The starting design is a 71-residue, three-helix minibinder modelled against acylphosphatase from Drosophila. Its first helix lies along the target, and its other helices and loops add contacts alongside. All structures and outcomes here are computed rather than measured, so every statement about binding is a prediction.

Target sequence: MKSPSVATQTEKSALRTHGTKKTNVLQRPEPAKVSVVENQTVVIKSCEFEVFGIVKDVSFRHYTLRRAQKLGVRGWCMNSENGTILGLIQGNPRSFEAMRLWLTYTGSPTSRIDKCVFGPTTELVEFTFEEFTIRM

Starting design: QEEEEERRREEEYQRKKKILEKILDQLEEEMEEYDNLKEMQFKFVRLLKENGFSNEEIREIMRDFFPEFLQ

Predicted complex (target, then binder):
């Protein structure tokens, strides 16, 4: 049963052509379709962080920037006067958590991370930074 | 004697650090294949076990970063 491979599809196109001109037919609200979007919900998580350990003179900020760019994480980081790395990260839930894990357990190749402390996590509807930057 | 123990602890730290880096790289390469955060969390736990992390170490990691996973 089922399925006319078909065919379909082509005709499907056909049915759209009936509305070619966009007319806007309401694109039917379909519950299942709406639920599928959950994995694409635009929710941005944001938190501040501080990394303790041997993190000066080990290129920590540079590797943080490169990792953030790879993950699509935005925000900033800097050396603090206390020898730690301070910063803020924003990203979608998966990238945000991956970045937090990296900051806690990996860091730059020659660093030694004693701990990483995160501030409260907030949820945003959009990024509030345009990129990840290194601050002075 | 104590210097040798400190060297061993540092070597073990660096070894686990490299393992975690590989695990995180794998998660990032597969990130778009996961349907949701929970699926990524399950894979992360599996990778930790496969790489020799103890159940207690894994539980601490998941409690700190994925508290909802312990529901």
């Amino acid at each position: 049963m089922k399925s006319p491979s078909v065919a379909t599809q082509t005709e499907k196109s056909a049915l759209r052509t009936h509305g070619t001109k966009k007319t806007n037919v309401l694109q039917r609200p379909e519950p299942a379709k709406v639920s599928v979007v959950e994995n694409q919900t635009v929710v941005i998580k944001s938190c501040e962080f501080e990394v303790f350990g041997i993190v000066k003179d080990v290129s920590f900020r540079h590797y943080t920037l490169r990792r953030a760019q790879k993950l699509g994480v935005r925000g900033w980081c800097m050396n603090s006067e206390n020898g730690t790395i301070l910063g803020l990260i924003q990203g979608n839930p998966r990238s945000f958590e991956a970045m937090r894990l990296w900051l806690t357990y990996t860091g730059s190749p020659t660093s030694r991370i004693d701990k990483c402390v995160f501030g409260p996590t907030t949820e945003l509807v959009e990024f509030t930074f345009e990129e990840f930057t290194i601050r002075m | 004697q104590e210097e040798e123990e400190e060297r061993r602890r540092e070597e073990e730290y660096q070894r686990k650090k490299k393992i975690l880096e590989k695990i995180l790289d794998q998660l990032e390469e597969e990130m778009e294949e996961y349907d949701n955060l929970k699926e990524m969390q399950f894979k992360f736990v599996r990778l930790l076990k496969e790489n020799g992390f103890s159940n207690e170490e894994i539980r601490e990691i998941m409690r700190d970063f994925f508290p909802e996973f312990l529901q």

The binder's first helix runs from the target's strand residues Arg112 and Ile113, past the loop from Ser108 to Ser111, to a helical surface bearing Arg67, Leu71 and Arg94. The binder's Leu20, Leu24, Phe44, Ile61, Phe65 and Phe66 gather around the target's Leu101, Trp102 and Tyr105. Each mutant is compared with the parent sequence, meaning the best design up to that point.

The E10S/N36D mutant's engagement with the target likely remains steady. The binder's Glu10 forms a salt bridge with the target's Arg112, which the short serine hardly reaches, while position 36 only grazes the target's Arg94 as either asparagine or aspartate. The salt bridge therefore appears dispensable, at least in this pairing. The parent sequence is unchanged.

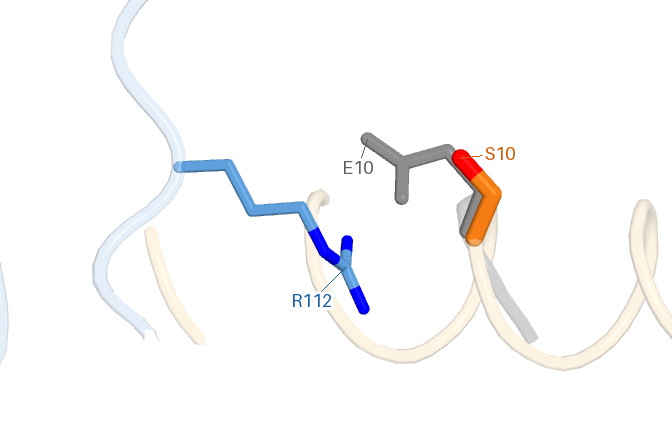
E10S beside the target's Arg112, with the old side chain gray, the new one orange and target residues blue, as in all close-ups. In every panel, a dashed line is a polar contact in that particular model; the description keeps to bonds found in a majority of the models.

Upon K17L, the complex is predicted to form far less readily. The binder's Lys17 hydrogen-bonds to the backbone of the target's Thr106, Ser108, Pro109 and Ser111, and also to the Ser111 side chain. An ammonium group suits such a cluster of oxygen atoms, whereas leucine has no donor to offer. The mutant cannot be placed reliably on the target and is dropped.

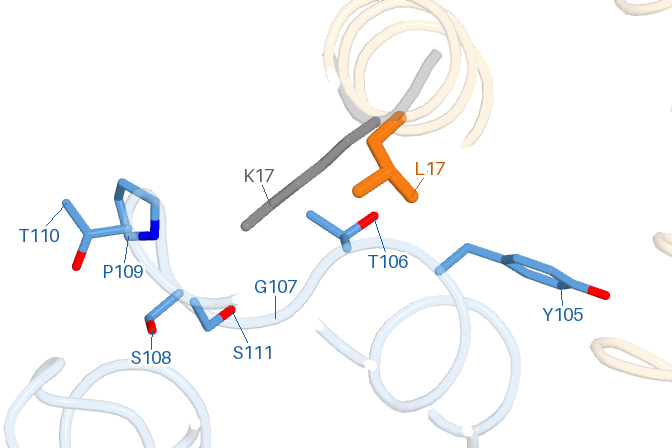
K17L, laid onto the parent's pose, near target residues Tyr105 to Ser111.

In the L24I/D25Q mutant, the binder's modelled hold on the target is much weaker. Leu24 rests against the target's Leu101 and Trp102, but the β-branched isoleucine reaches only Leu101. Neutral glutamine forfeits Asp25's salt bridge with the target's Arg67. Elsewhere, the binder's Glu28 loses Lys70 and its Phe66 loses Leu101, although its Met40 gains Ala98. Either substitution could be responsible, and neither is kept.

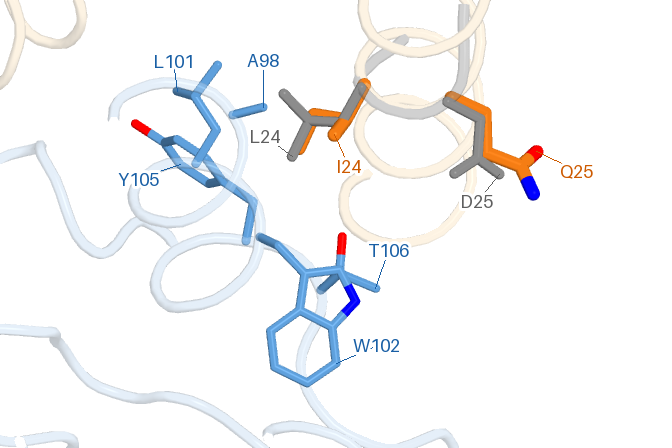
L24I and D25Q near the target's Leu101, Trp102 and Tyr105, with the old binder laid onto the new pose.

The E21Q/M31A mutant's affinity is estimated to be far lower than that of the parent sequence. In the parent, Glu21 lies against the target's Thr106, while Met31 lies against Arg94 and hydrogen-bonds to it through the backbone. Alanine removes most of that side chain and glutamine removes a charge, but with no dependable pose the effects cannot be separated. Both are discarded.

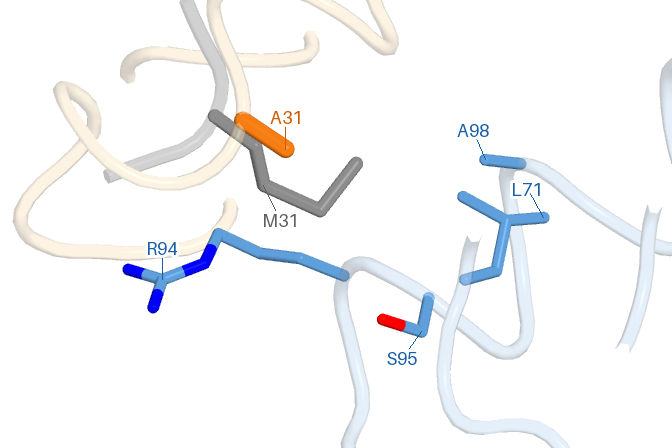
M31A near the target's Leu71, Arg94, Ser95 and Ala98.

Per the model, binding after Y13I moves sharply downward. The binder's Tyr13 lays its ring against the target's Arg112 and hydrogen-bonds to the backbone of Ile113. Isoleucine has neither a flat aromatic face nor a hydroxyl, which plausibly explains why no convincing complex emerges. Tyr13 stays.

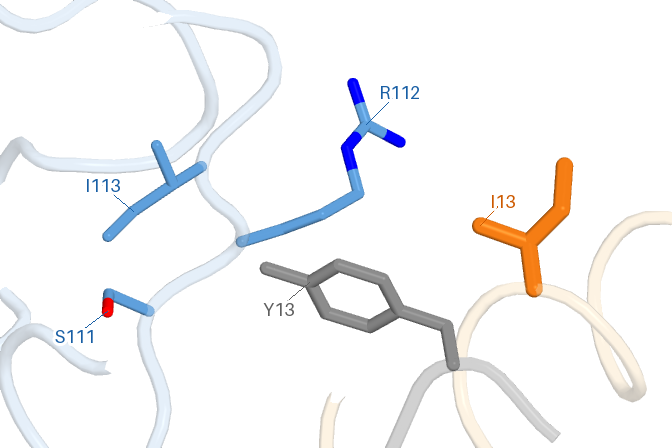
Y13I beside the target's Ser111, Arg112 and Ile113.

The K17S/Y34W mutant's engagement with the target likely fades markedly, and its position on the target becomes uncertain. Serine can donate a hydrogen bond, but it is uncharged and probably too short to reach the loop that Lys17 contacts. The binder's Tyr34 bonds to the target's Arg94 through its backbone, which tryptophan could in principle preserve. Losing the lysine may be explanation enough, though the bulkier ring is not tested alone. The pair is rejected.

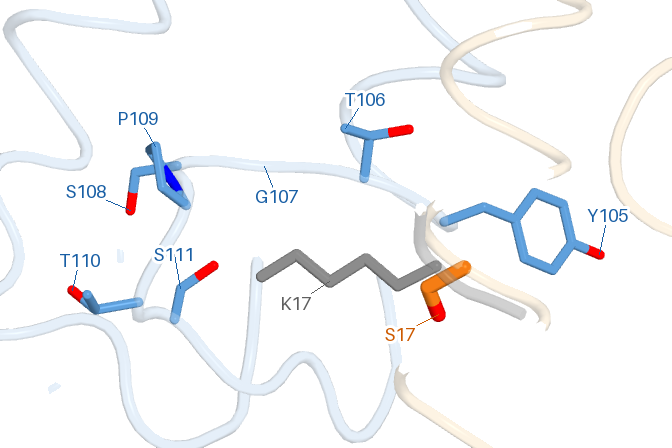
K17S, laid onto the parent's pose, near target residues Tyr105 to Ser111.

Upon L37W, the complex is expected to form much less readily. Leu37, in the binder's second helix, nestles against the target's Pro93 and Arg94. No trustworthy pose is found for the mutant, perhaps because an indole crowds either this part of the interface or the binder's own fold. Leucine is retained.

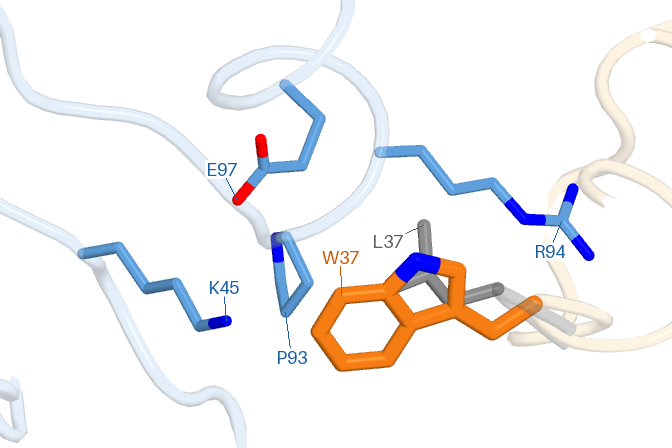
L37W near the target's Lys45, Pro93, Arg94 and Glu97.

In the F65Y mutant, the binder's predicted hold is weaker. Phe65, in the third helix, touches the target's Arg100, Leu101, Thr104, Tyr105 and Phe118. Tyrosine keeps Arg100 and Leu101 and hydrogen-bonds to their backbone, but it loses the others, while the binder's Met40 picks up Ala98. Accommodating the hydroxyl seems to draw the ring away from Tyr105 and its neighbours, at a cost the new bonds do not repay. The substitution is not adopted.

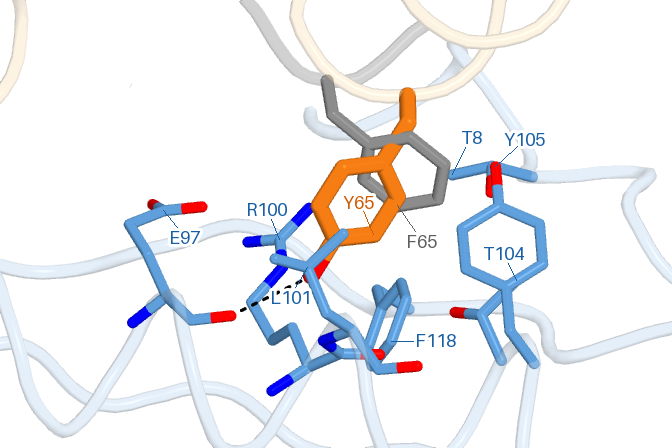
F65Y among the target's Arg100, Leu101, Thr104, Tyr105 and Phe118, with the old binder laid onto the new pose.

The D35G mutant's affinity is estimated to be higher than that of the parent sequence. Neither residue makes a lasting target contact from this binder loop, and the only other change is the loss of the salt bridge between the binder's Glu28 and the target's Lys70. The contacts thus do not explain the gain. Glycine may ease the turn between the first two helices, since it allows backbone angles that other residues disfavor. This mutant becomes the parent sequence.

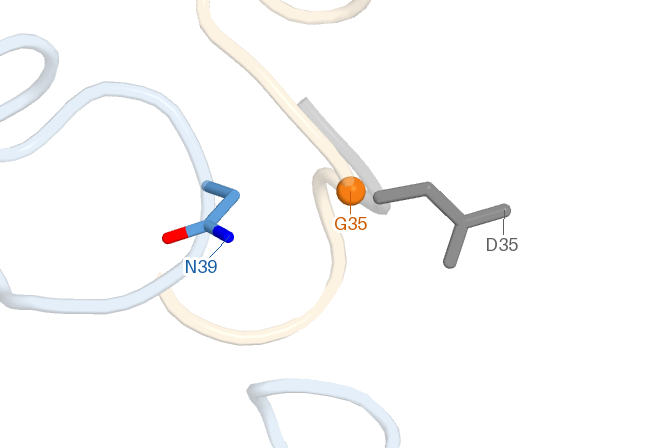
D35G, shown with the target's Asn39.

Per the model, binding after D25E moves downward. The binder's Asp25 pairs with the target's Arg67, whereas glutamate, with the same charge and an extra methylene, scarcely meets it. The salt bridge seems to depend on where the carboxylate sits, so conserving charge is not enough. Asp25 remains.

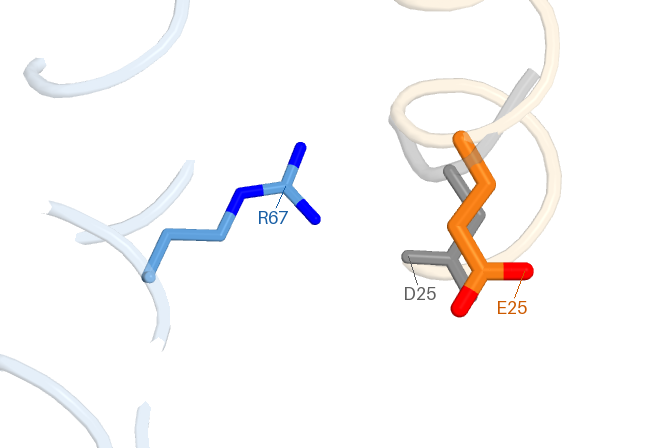
D25E beside the target's Arg67.

The E28L mutant's engagement with the target likely intensifies. In the current parent, Glu28 forms a salt bridge with the target's Arg67 and leans on Lys70 and Leu71. Leucine gives up the charge but lies against all of them. Arginine and lysine have long aliphatic stems, which together with Leu71 probably present a surface better suited to a nonpolar partner, while the binder's Asp25 remains available to pair with Arg67. E28L is carried forward with D35G.

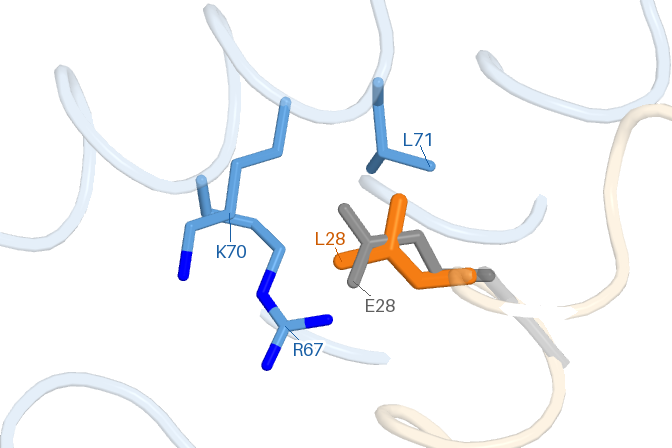
E28L against the target's Arg67, Lys70 and Leu71.

Upon Y34F and F65N together, the complex is predicted to form more readily. Phe34 preserves the backbone hydrogen bond to the target's Arg94, so that contact needs no hydroxyl. Asn65 gives up the target's Arg100, Thr104 and Phe118, but stays against Leu101 and Tyr105 and adds a hydrogen bond to Tyr105. Since F65Y loses Tyr105, keeping that residue engaged may matter more than covering a broad area. Neither substitution can be credited alone, and both enter the parent sequence.

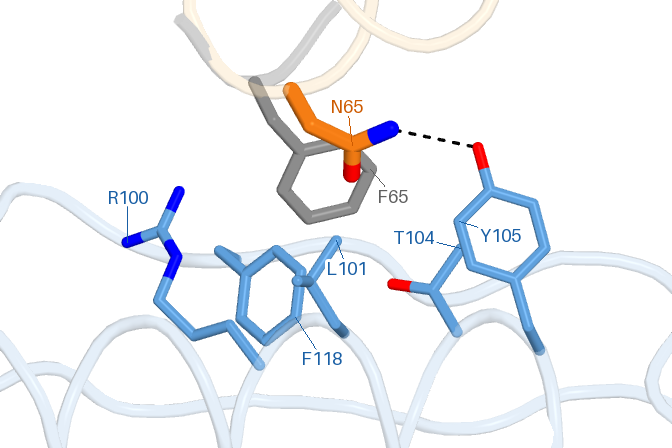
F65N near the target's Arg100, Leu101, Thr104, Tyr105 and Phe118.

In the M31I mutant, the binder's computed hold is essentially unchanged. Isoleucine lacks Met31's backbone hydrogen bond to the target's Arg94, but still rests on that residue and also reaches Leu71. The binder's Leu37 meanwhile slips off Arg94. These gains and losses apparently balance, and the parent keeps methionine.

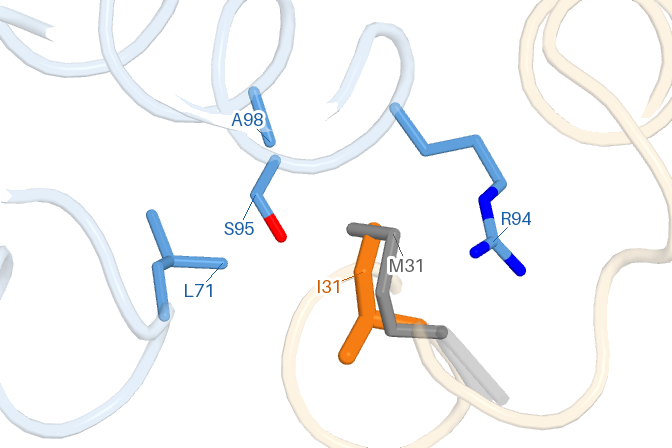
M31I near the target's Leu71, Arg94, Ser95 and Ala98.

The M31L mutant's affinity is estimated to be close to that of the parent sequence. Leucine sits against the target's Arg94 and Ser95, again without the backbone hydrogen bond. The binder's Leu37 loses Arg94, while its Met40 gains Glu97 and Ala98. Position 31 seems to accept various nonpolar side chains of about this size, with nearby residues adjusting. Met31 is left in place.

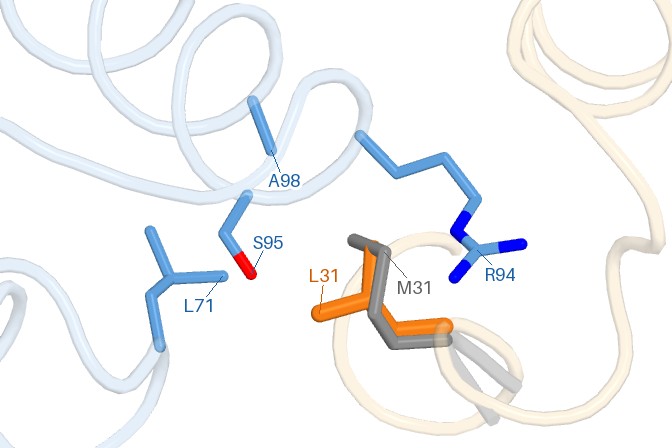
M31L near the target's Leu71, Arg94, Ser95 and Ala98.

Per the model, binding after E32D moves neither up nor down. Neither acid makes a persistent contact with the target from this position in the first helix. Unlike position 25, it has no salt bridge for a change in length to disturb. The parent sequence stands.

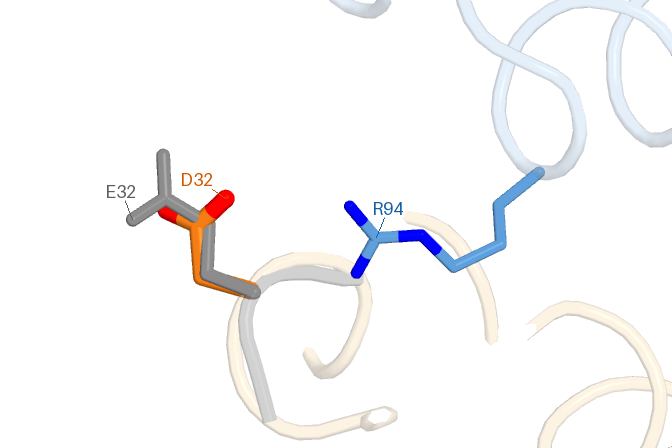
E32D, shown with the target's Arg94.

The E10L/L24Y mutant's engagement with the target likely fades severely, leaving no credible pose. Leu10 cannot form Glu10's salt bridge with the target's Arg112. Tyr24 replaces a leucine that fits against the target's Leu101 and Trp102 and, in this parent, bonds to Arg67 through its backbone. Because the salt bridge is lost harmlessly in the E10S/N36D mutant, crowding by the large polar ring is the likelier cause, though it is not isolated. Neither substitution is kept.

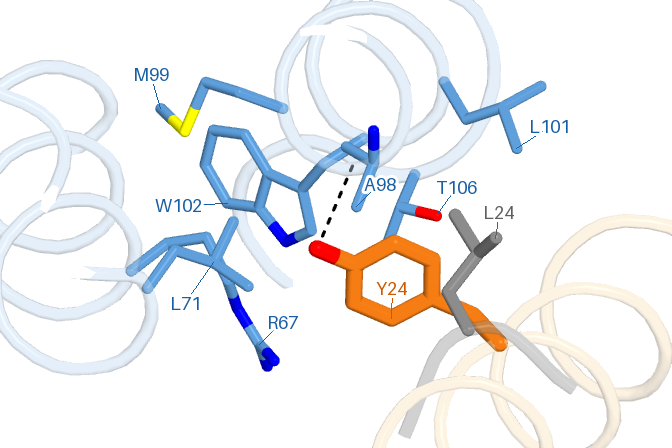
L24Y among the target's Arg67, Leu71, Ala98, Leu101 and Trp102.

Upon K17N and E32W, the complex is expected to form far less readily, and the binder finds no well-defined position. Asparagine can donate hydrogen bonds but lacks the reach and charge that Lys17 brings to the target's loop. Tryptophan adds bulk where Glu32 has no stable target contact. Its share is unknown, but the result agrees with the other replacements of Lys17. The mutant is set aside.

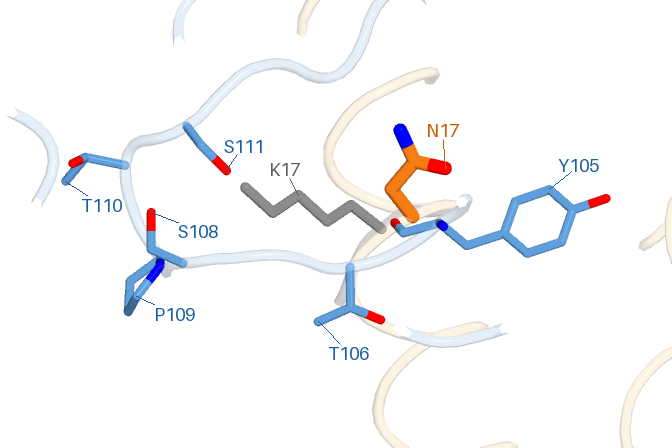
K17N, laid onto the parent's pose, near the target's Tyr105, Thr106 and Ser108 to Ser111.

In the Y13W/I61L mutant, the binder's modelled hold is much weaker, with no reliable pose. Tryptophan could still stack on the target's Arg112, but its donor sits differently from the Tyr13 hydroxyl and may miss the Ile113 backbone. Leucine reshapes the side chain with which Ile61 meets the target's Tyr105. The first explanation also fits Y13I, but either substitution may contribute. Both are rejected.

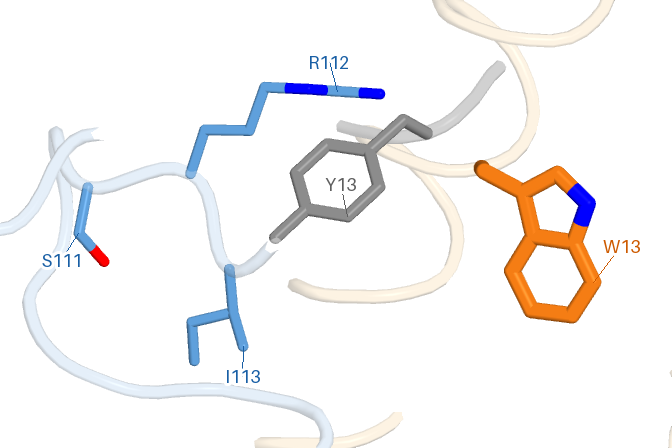
Y13W, laid onto the parent's pose, beside the target's Ser111, Arg112 and Ile113.

The best design overall carries E28L, Y34F, D35G and F65N. Its interface is modelled with confidence, and it is predicted to bind far better than the starting design.

Final design: QEEEEERRREEEYQRKKKILEKILDQLLEEMEEFGNLKEMQFKFVRLLKENGFSNEEIREIMRDNFPEFLQ

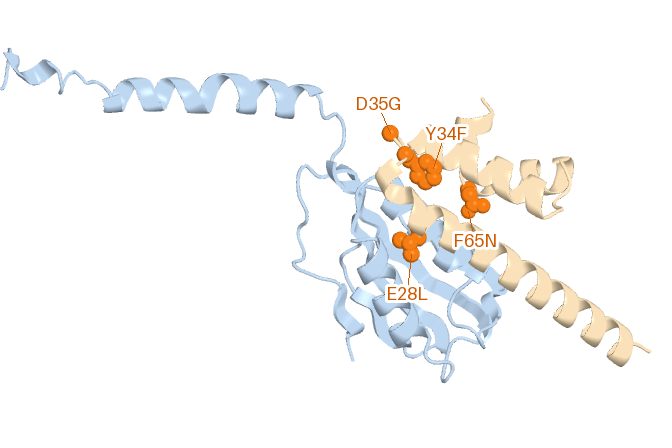
The whole final complex, with the target pale blue, the binder pale orange and the side chains that differ from the start as orange spheres.

The predictions favor a binder that combines precisely placed polar groups with moderately sized nonpolar side chains. The polar positions are Lys17, long and charged, at the target's backbone from Thr106 to Ser111; Tyr13, with its ring on Arg112 and a hydrogen bond to Ile113; and the short Asp25 opposite Arg67. Leucine is favored at binder position 24 against Leu101 and Trp102, at 28 against Lys70 and Leu71, and at 37 against Arg94. The binder's Leu20, Phe44, Ile61 and Phe66 complete the cover over the target's Leu101 and Tyr105, although none is varied alone.

Glycine is favored in the binder's loop at position 35, and Asn65, bonded to the target's Tyr105, is favored in combination with Phe34. Binder position 31 accepts methionine, isoleucine or leucine, and positions 10, 32 and 36 tolerate modest polar changes. The predictions argue against replacing Lys17 or Tyr13, lengthening Asp25, placing tryptophan at 37 or tyrosine at 65 and, less certainly, reshaping Leu24 or trimming position 31 to alanine. A basic residue on this target does not always call for an acid, since the stems of Arg67 and Lys70 appear to welcome a leucine.